How does a small helical binder hold a surface where aromatic rings and exposed backbone lie among charges of both signs? It has to cover the nonpolar patches while giving the polar groups around them suitable partners. The target here is a DUF934 domain-containing protein from Betaproteobacteria.

Target sequence: MATLIRNRRIETGNPRSPEAGEVVRLEPHEDPAGVAARLATAARVEVNFPKFGDGRGYSIARLLRERYGYGGELRAVGEVARDNLSYLESAGFDAFELRDGEDPTEALAAFDDFSEAYQASAKRPVPLFRRRPA

Starting binder, 70 residues: SEDEEYEEVYDMLKDVLENYPVEEEERKLLEKLLKDFEIYYEKRDVKKTYFLQGIIMDMLYYILQRNKEQ

Folding the sequences together gives this model.
Amino acid sequence: MATLIRNRRIETGNPRSPEAGEVVRLEPHEDPAGVAARLATAARVEVNFPKFGDGRGYSIARLLRERYGYGGELRAVGEVARDNLSYLESAGFDAFELRDGEDPTEALAAFDDFSEAYQASAKRPVPLFRRRPA
Amino acid sequence: SEDEEYEEVYDMLKDVLENYPVEEEERKLLEKLLKDFEIYYEKRDVKKTYFLQGIIMDMLYYILQRNKEQ
Repeated sequence: MATLIRNRRIETGNPRSPEAGEVVRLEPHEDPAGVAARLATAARVEVNFPKFGDGRGYSIARLLRERYGYGGELRAVGEVARDNLSYLESAGFDAFELRDGEDPTEALAAFDDFSEAYQASAKRPVPLFRRRPA
Repeated sequence: SEDEEYEEVYDMLKDVLENYPVEEEERKLLEKLLKDFEIYYEKRDVKKTYFLQGIIMDMLYYILQRNKEQ
């Protein structure tokens, strides 16, 4: 049984329970422009991750949040595990359907605020990338 | 080699960000991912390095594909 984490809480119950409104689903090859008209009434949007390291859904999430202004539940489904949760949240996901076999308590720890990323400029005097002179 | 893989990620990210339209928050996410990639590369955390490399490269290819019709 898959476990749902939403807003950094383990949700009880069936994560796939029927919703009153439409569940809008996107595969990583799909363009979110194709579902833009459905976003206003969606119960939630799900983006599928067919493999653990698939990065296409990260761009889809940014488009949904920034270009299309989607403010509802955005759920990562499929190959979702503890090691990608923090990055998925940074992309705009607020719900995570963990794949079978994941420990929900360990997965919640993935959202802990580790100072490594916030202190990188202090520990790395060279910028992450340099722009070419104009 | 590991040095070639690092340079390829960095070079492609710079090329895409300099030459193609990228949403501002998408760019910020790519920069965050690159920063973490460099941290785990220096720590020799192969699993996290390859995971972040894959995410970055998939995002960059998605951006390029999105813009090829332009």

Every structure is computed, and every effect comes from comparing predicted interfaces, with nothing measured. Mutations are always in the binder. Each variant is made from, and compared with, the template, meaning the best design so far.

D58G removes a helix 3 aspartate that rests on target G55 and hydrogen bonds to its backbone, close to the like charge of target D54. For this binder, the mutation is predicted to hinder binding severely. No reliable pose emerges. The lost hydrogen bond or glycine's flexibility could be responsible, and the template stands.

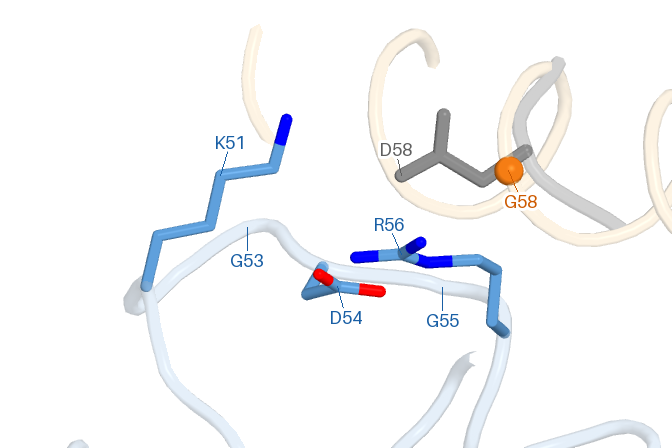
D58G laid onto the earlier pose near target D54 and G55, with the old side chain gray, the new residue orange and target residues blue. These views use one predicted model apiece and draw its polar contacts as dashes; the text follows the consensus of the predictions, so the two can differ.

K28R+D58G pairs the same deletion with a change at a helix 2 lysine that has no steady target contact. Following these mutations, the modelled complex is far less stable. Again the pose is uncertain, so arginine evidently offers no rescue.

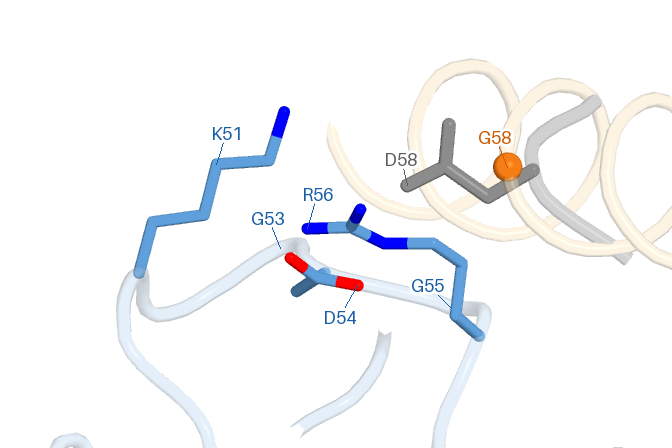
D58G laid onto the earlier pose beside target K51, D54 and G55.

K14A shortens a helix 1 lysine with no lasting partner on the target. In this variant, the predicted interaction is preserved. Alanine makes no steady contact either, and only small changes appear elsewhere. The template stays.

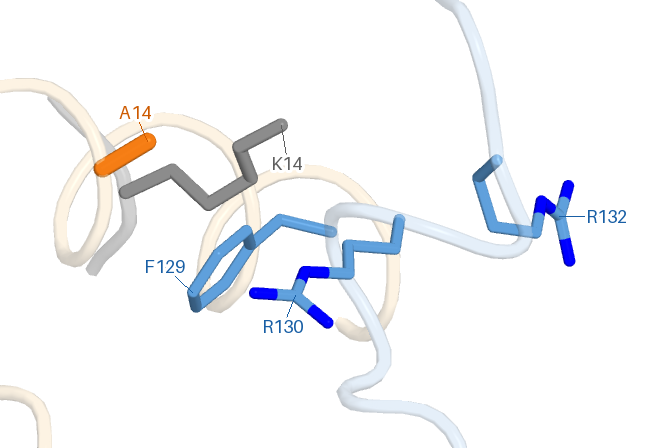
K14A with target F129, R130 and R132.

K32Y+G54S changes a helix 2 lysine lying against target S90 and a helix 3 glycine that grazes target G53. Under this variant, interaction with the target is expected to be favoured. Y32 packs against target Y87, S90 and Y118, while S54 hydrogen bonds to the backbone of target G53. The pose shifts, and binder D58 gains a salt bridge to target K51. A broader ring and a new hydroxyl are both plausible contributors, but their effects cannot be separated. This becomes the template.

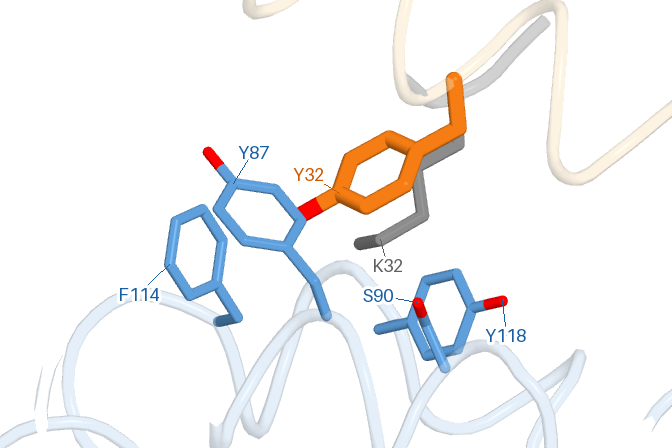
K32Y among target Y87, S90, F114 and Y118.

F51L replaces a helix 3 ring that contacts target F52, G53, N84 and Y87. The variant's predicted grip is tighter than before. Leucine stays against target F52 and reaches target D83. Its contacts are less extensive, so the gain may reflect an easier fit for a smaller hydrophobic side chain. L51 is carried forward.

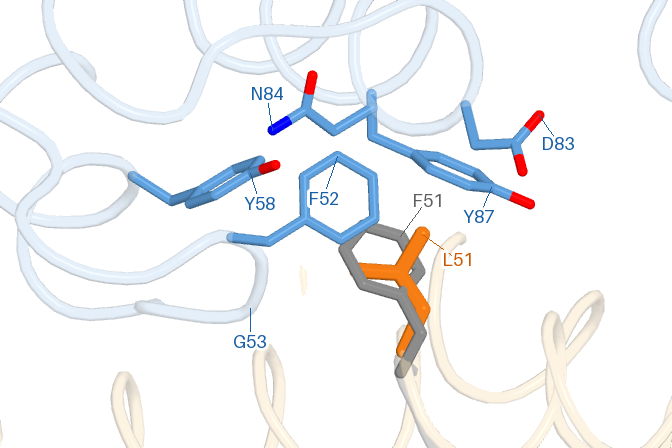
F51L near target F52, D83, N84 and Y87.

E25G+R66I alters two residues facing their own charge: E25 in helix 2 lies against target E66, and R66 in helix 3 touches target L63 near target R67. Introduce both and what you get is a predicted improvement in binding. The backbones of G25 and binder E26 now hydrogen bond to target E66, and I66 packs against target D31. Relief of repulsion is a likely reason, though neither mutation can take sole credit. Both enter the template.

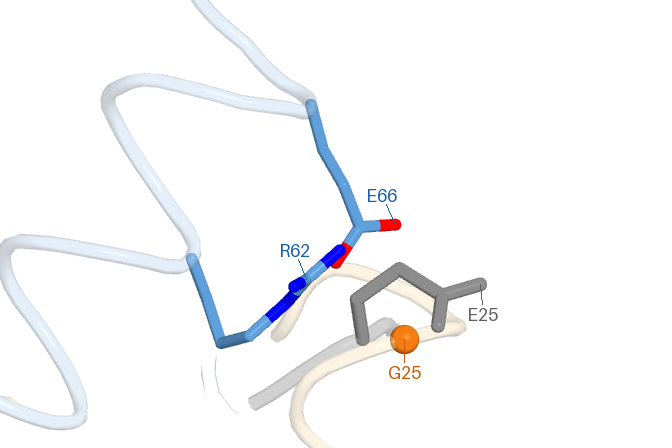
E25G beside target R62 and E66.

E69R reverses the charge of a residue in the binder's tail that has no steady target contact. For this binder, the mutation is computed to be binding-neutral. Arginine only brushes target D31, probably too loosely for the opposite charges to matter. The template keeps E69.

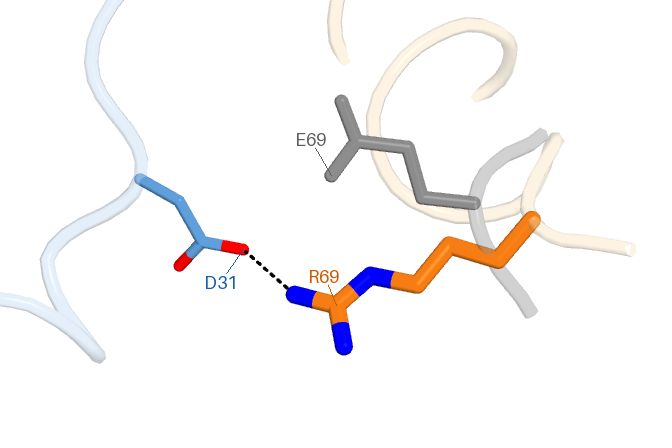
E69R near target D31.

E23D shortens a loop glutamate that lies against target E66 and R67, forming a salt bridge with the latter. Following this mutation, the modelled complex is about equally stable. Aspartate keeps both the bridge and the unfavourable acidic neighbour, which may explain why little changes. It is not adopted.

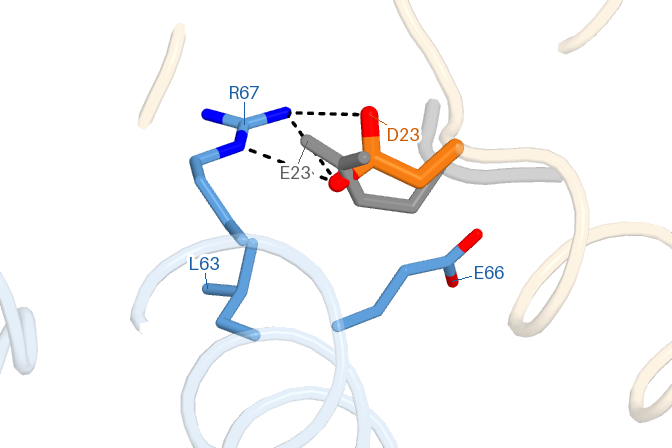
E23D with target L63, E66 and R67.

I66A trims the isoleucine resting on target D31. In this variant, the predicted interaction is weakened. Alanine has no steady contact, and other links disappear, including the backbone hydrogen bonds from binder E26 to target E66 and from binder M59 to target S59. Bulk at this end of helix 3 probably helps seat the binder, and I66 stays.

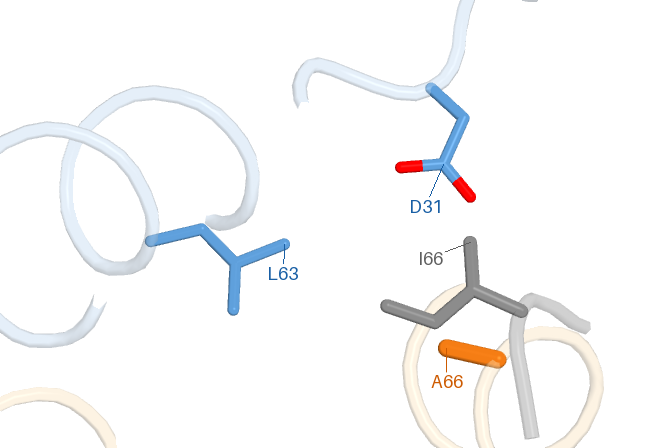
I66A near target D31 and L63.

D58G is now made in a template where the aspartate forms a salt bridge with target K51, packs against target D54 and G55, and hydrogen bonds to the latter's backbone. Under this variant, interaction is expected to be essentially unaffected. Glycine only skims target G55 and R56, and binder Y32 loses its hold on target S115. The mutations gathered since the start may have made the interface less dependent on D58, so a substitution's cost can depend on its background. The template is unchanged.

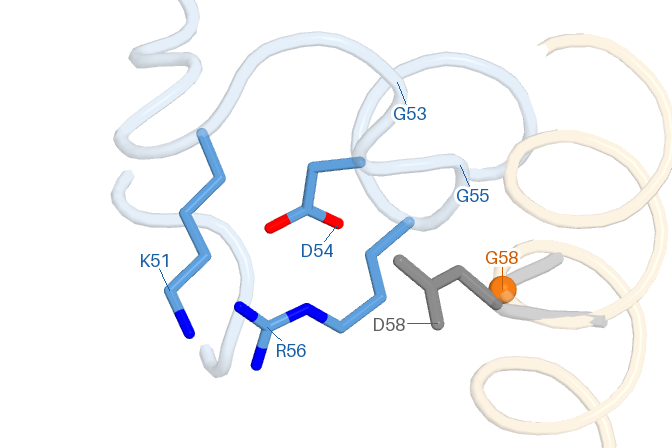
D58G beside target K51, D54, G55 and R56.

D36L replaces a helix 2 aspartate that hydrogen bonds to target Y87 and the backbone of target A117. The variant's predicted grip is no tighter or looser than before. Leucine packs against target Y87 and Y118, while binder Y32 loses contact with target Y87 and S115. Nonpolar packing seems to offset the lost interactions without surpassing them, and D36 remains.

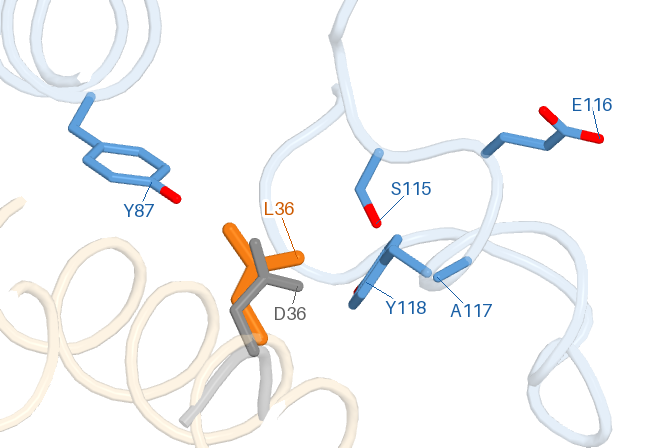
D36L among target Y87, A117 and Y118.

L29Y enlarges a helix 2 leucine nestled among target Y58, R62, S90 and A91. Introduce it and the prediction is no real shift in binding. Tyrosine keeps those neighbours and hydrogen bonds to the backbone of target Y87, but binder K35 and I55 lose some packing. The site appears to have room for a ring without rewarding it. L29 stays.

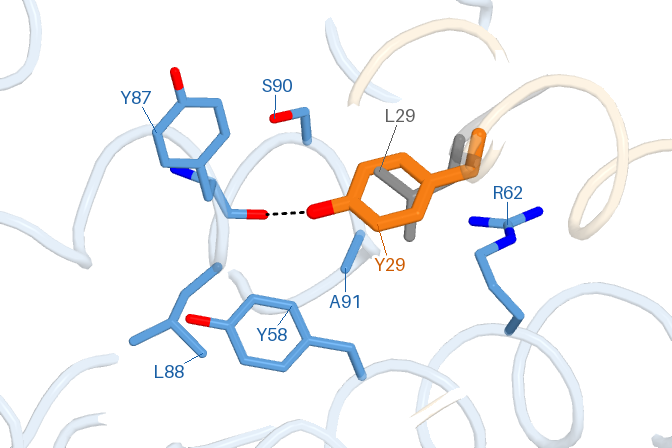
L29Y among target Y58, R62, Y87, S90 and A91.

F37L changes a helix 2 phenylalanine with no consistent target contact. For this binder, the mutation is predicted to be binding-neutral. Leucine also stays clear of the target, which likely explains the indifference, and the template stands.

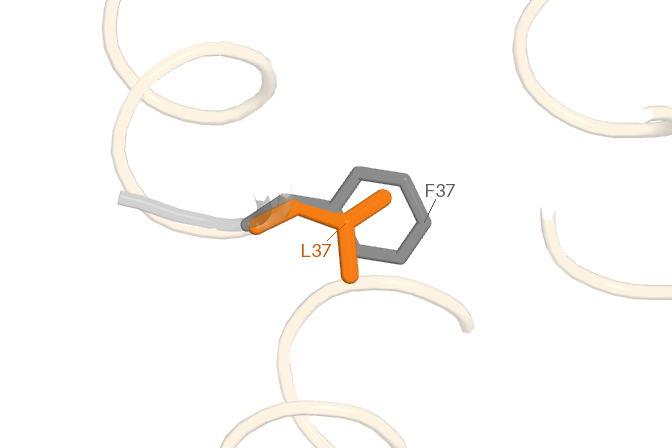
F37L, with no target residue close enough to be drawn.

K48Y replaces a helix 3 lysine that only just reaches target D83. Following this mutation, the modelled complex is about as stable as before. Tyrosine packs against that aspartate and hydrogen bonds to it, while binder Y32 and K35 let go of target S115 and A117, respectively. The gain and losses may cancel, and the mutation is left out.

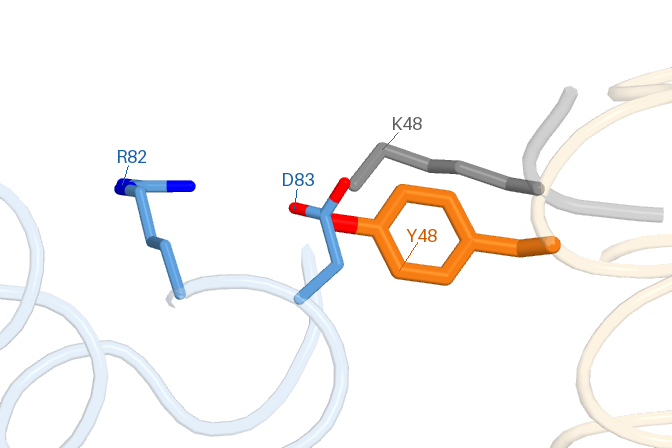
K48Y beside target R82 and D83.

K28R+D58G returns on the current template, where K28 still lacks a steady partner and D58 engages target K51, D54 and G55. In this variant, the predicted interaction is preserved. R28 finds no partner, and G58 makes only glancing contact with target G55 and R56. Since D58G alone is also tolerated here, the background is a likelier explanation than the arginine. Neither mutation is kept.

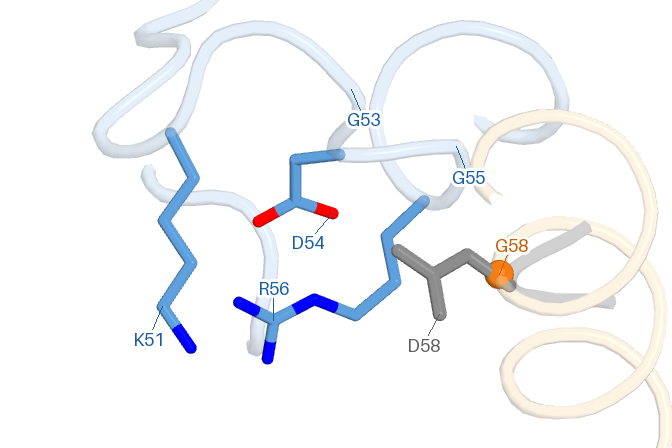
D58G near target K51, G53, D54 and G55.

D36Y+I55S changes the aspartate bonded to target Y87 and A117, along with a helix 3 isoleucine lying over target G53, G55 and Y58. Under this variant, interaction is expected to be strongly disfavoured. The pose shifts, neither new residue makes steady contact, and binder E23 and E26 lose contacts around target E66. Tyrosine may be too bulky at 36, or serine too small and polar at 55, but the pair does not reveal which. Both are discarded.

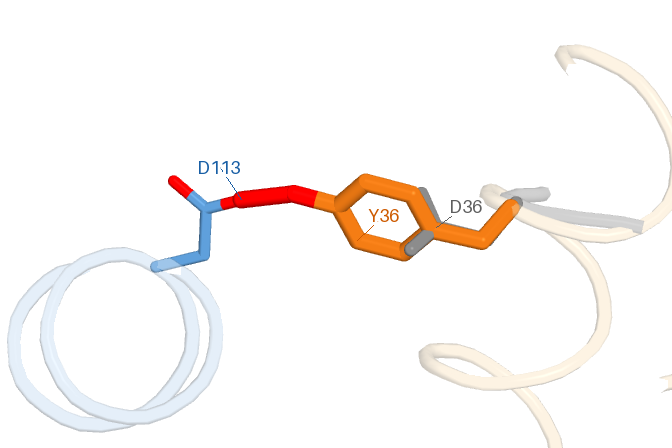
D36Y near target D113, with the old binder laid onto the new pose.

The best design carries E25G+K32Y+F51L+G54S+R66I. Its interface is confidently modelled, and its predicted binding is far better than that of the start.

Final sequence: SEDEEYEEVYDMLKDVLENYPVEEGERKLLEYLLKDFEIYYEKRDVKKTYLLQSIIMDMLYYILQINKEQ

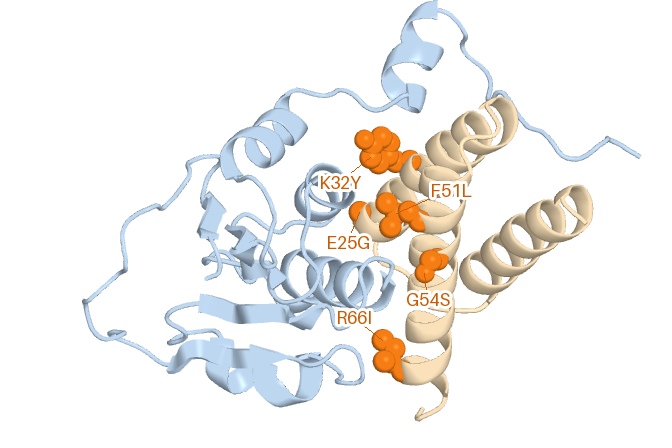
The whole final complex, with the target pale blue, the binder pale orange and side chains that differ from the start as orange spheres.

The predictions favour a hydrophobic face on binder helices 2 and 3, with L29, L33, L52, I55 and M59 covering the region around target Y58 and Y87. Binder Y62 extends this face onto target R56, S59 and I60, though it is never varied. Leucine is preferred to phenylalanine at binder position 51, and isoleucine to alanine at 66. Tyrosine at 32 with a small hydroxyl side chain at 54 is favoured as a pair, as is removing the like charges at 25 and 66.

Around this core, the models retain salt bridges from binder E23, K43 and K47 to target R67, E116 and D83, respectively. Either acid serves at binder position 23, leucine or tyrosine at 29, and aspartate or leucine at 36, while the changes at 14, 37, 48 and 69 bring no predicted gain. The predictions argue against trimming position 66 to alanine, against combining a bulky ring at 36 with a small polar residue at 55, and against removing D58 unless the rest of the interface can hold the pose without it.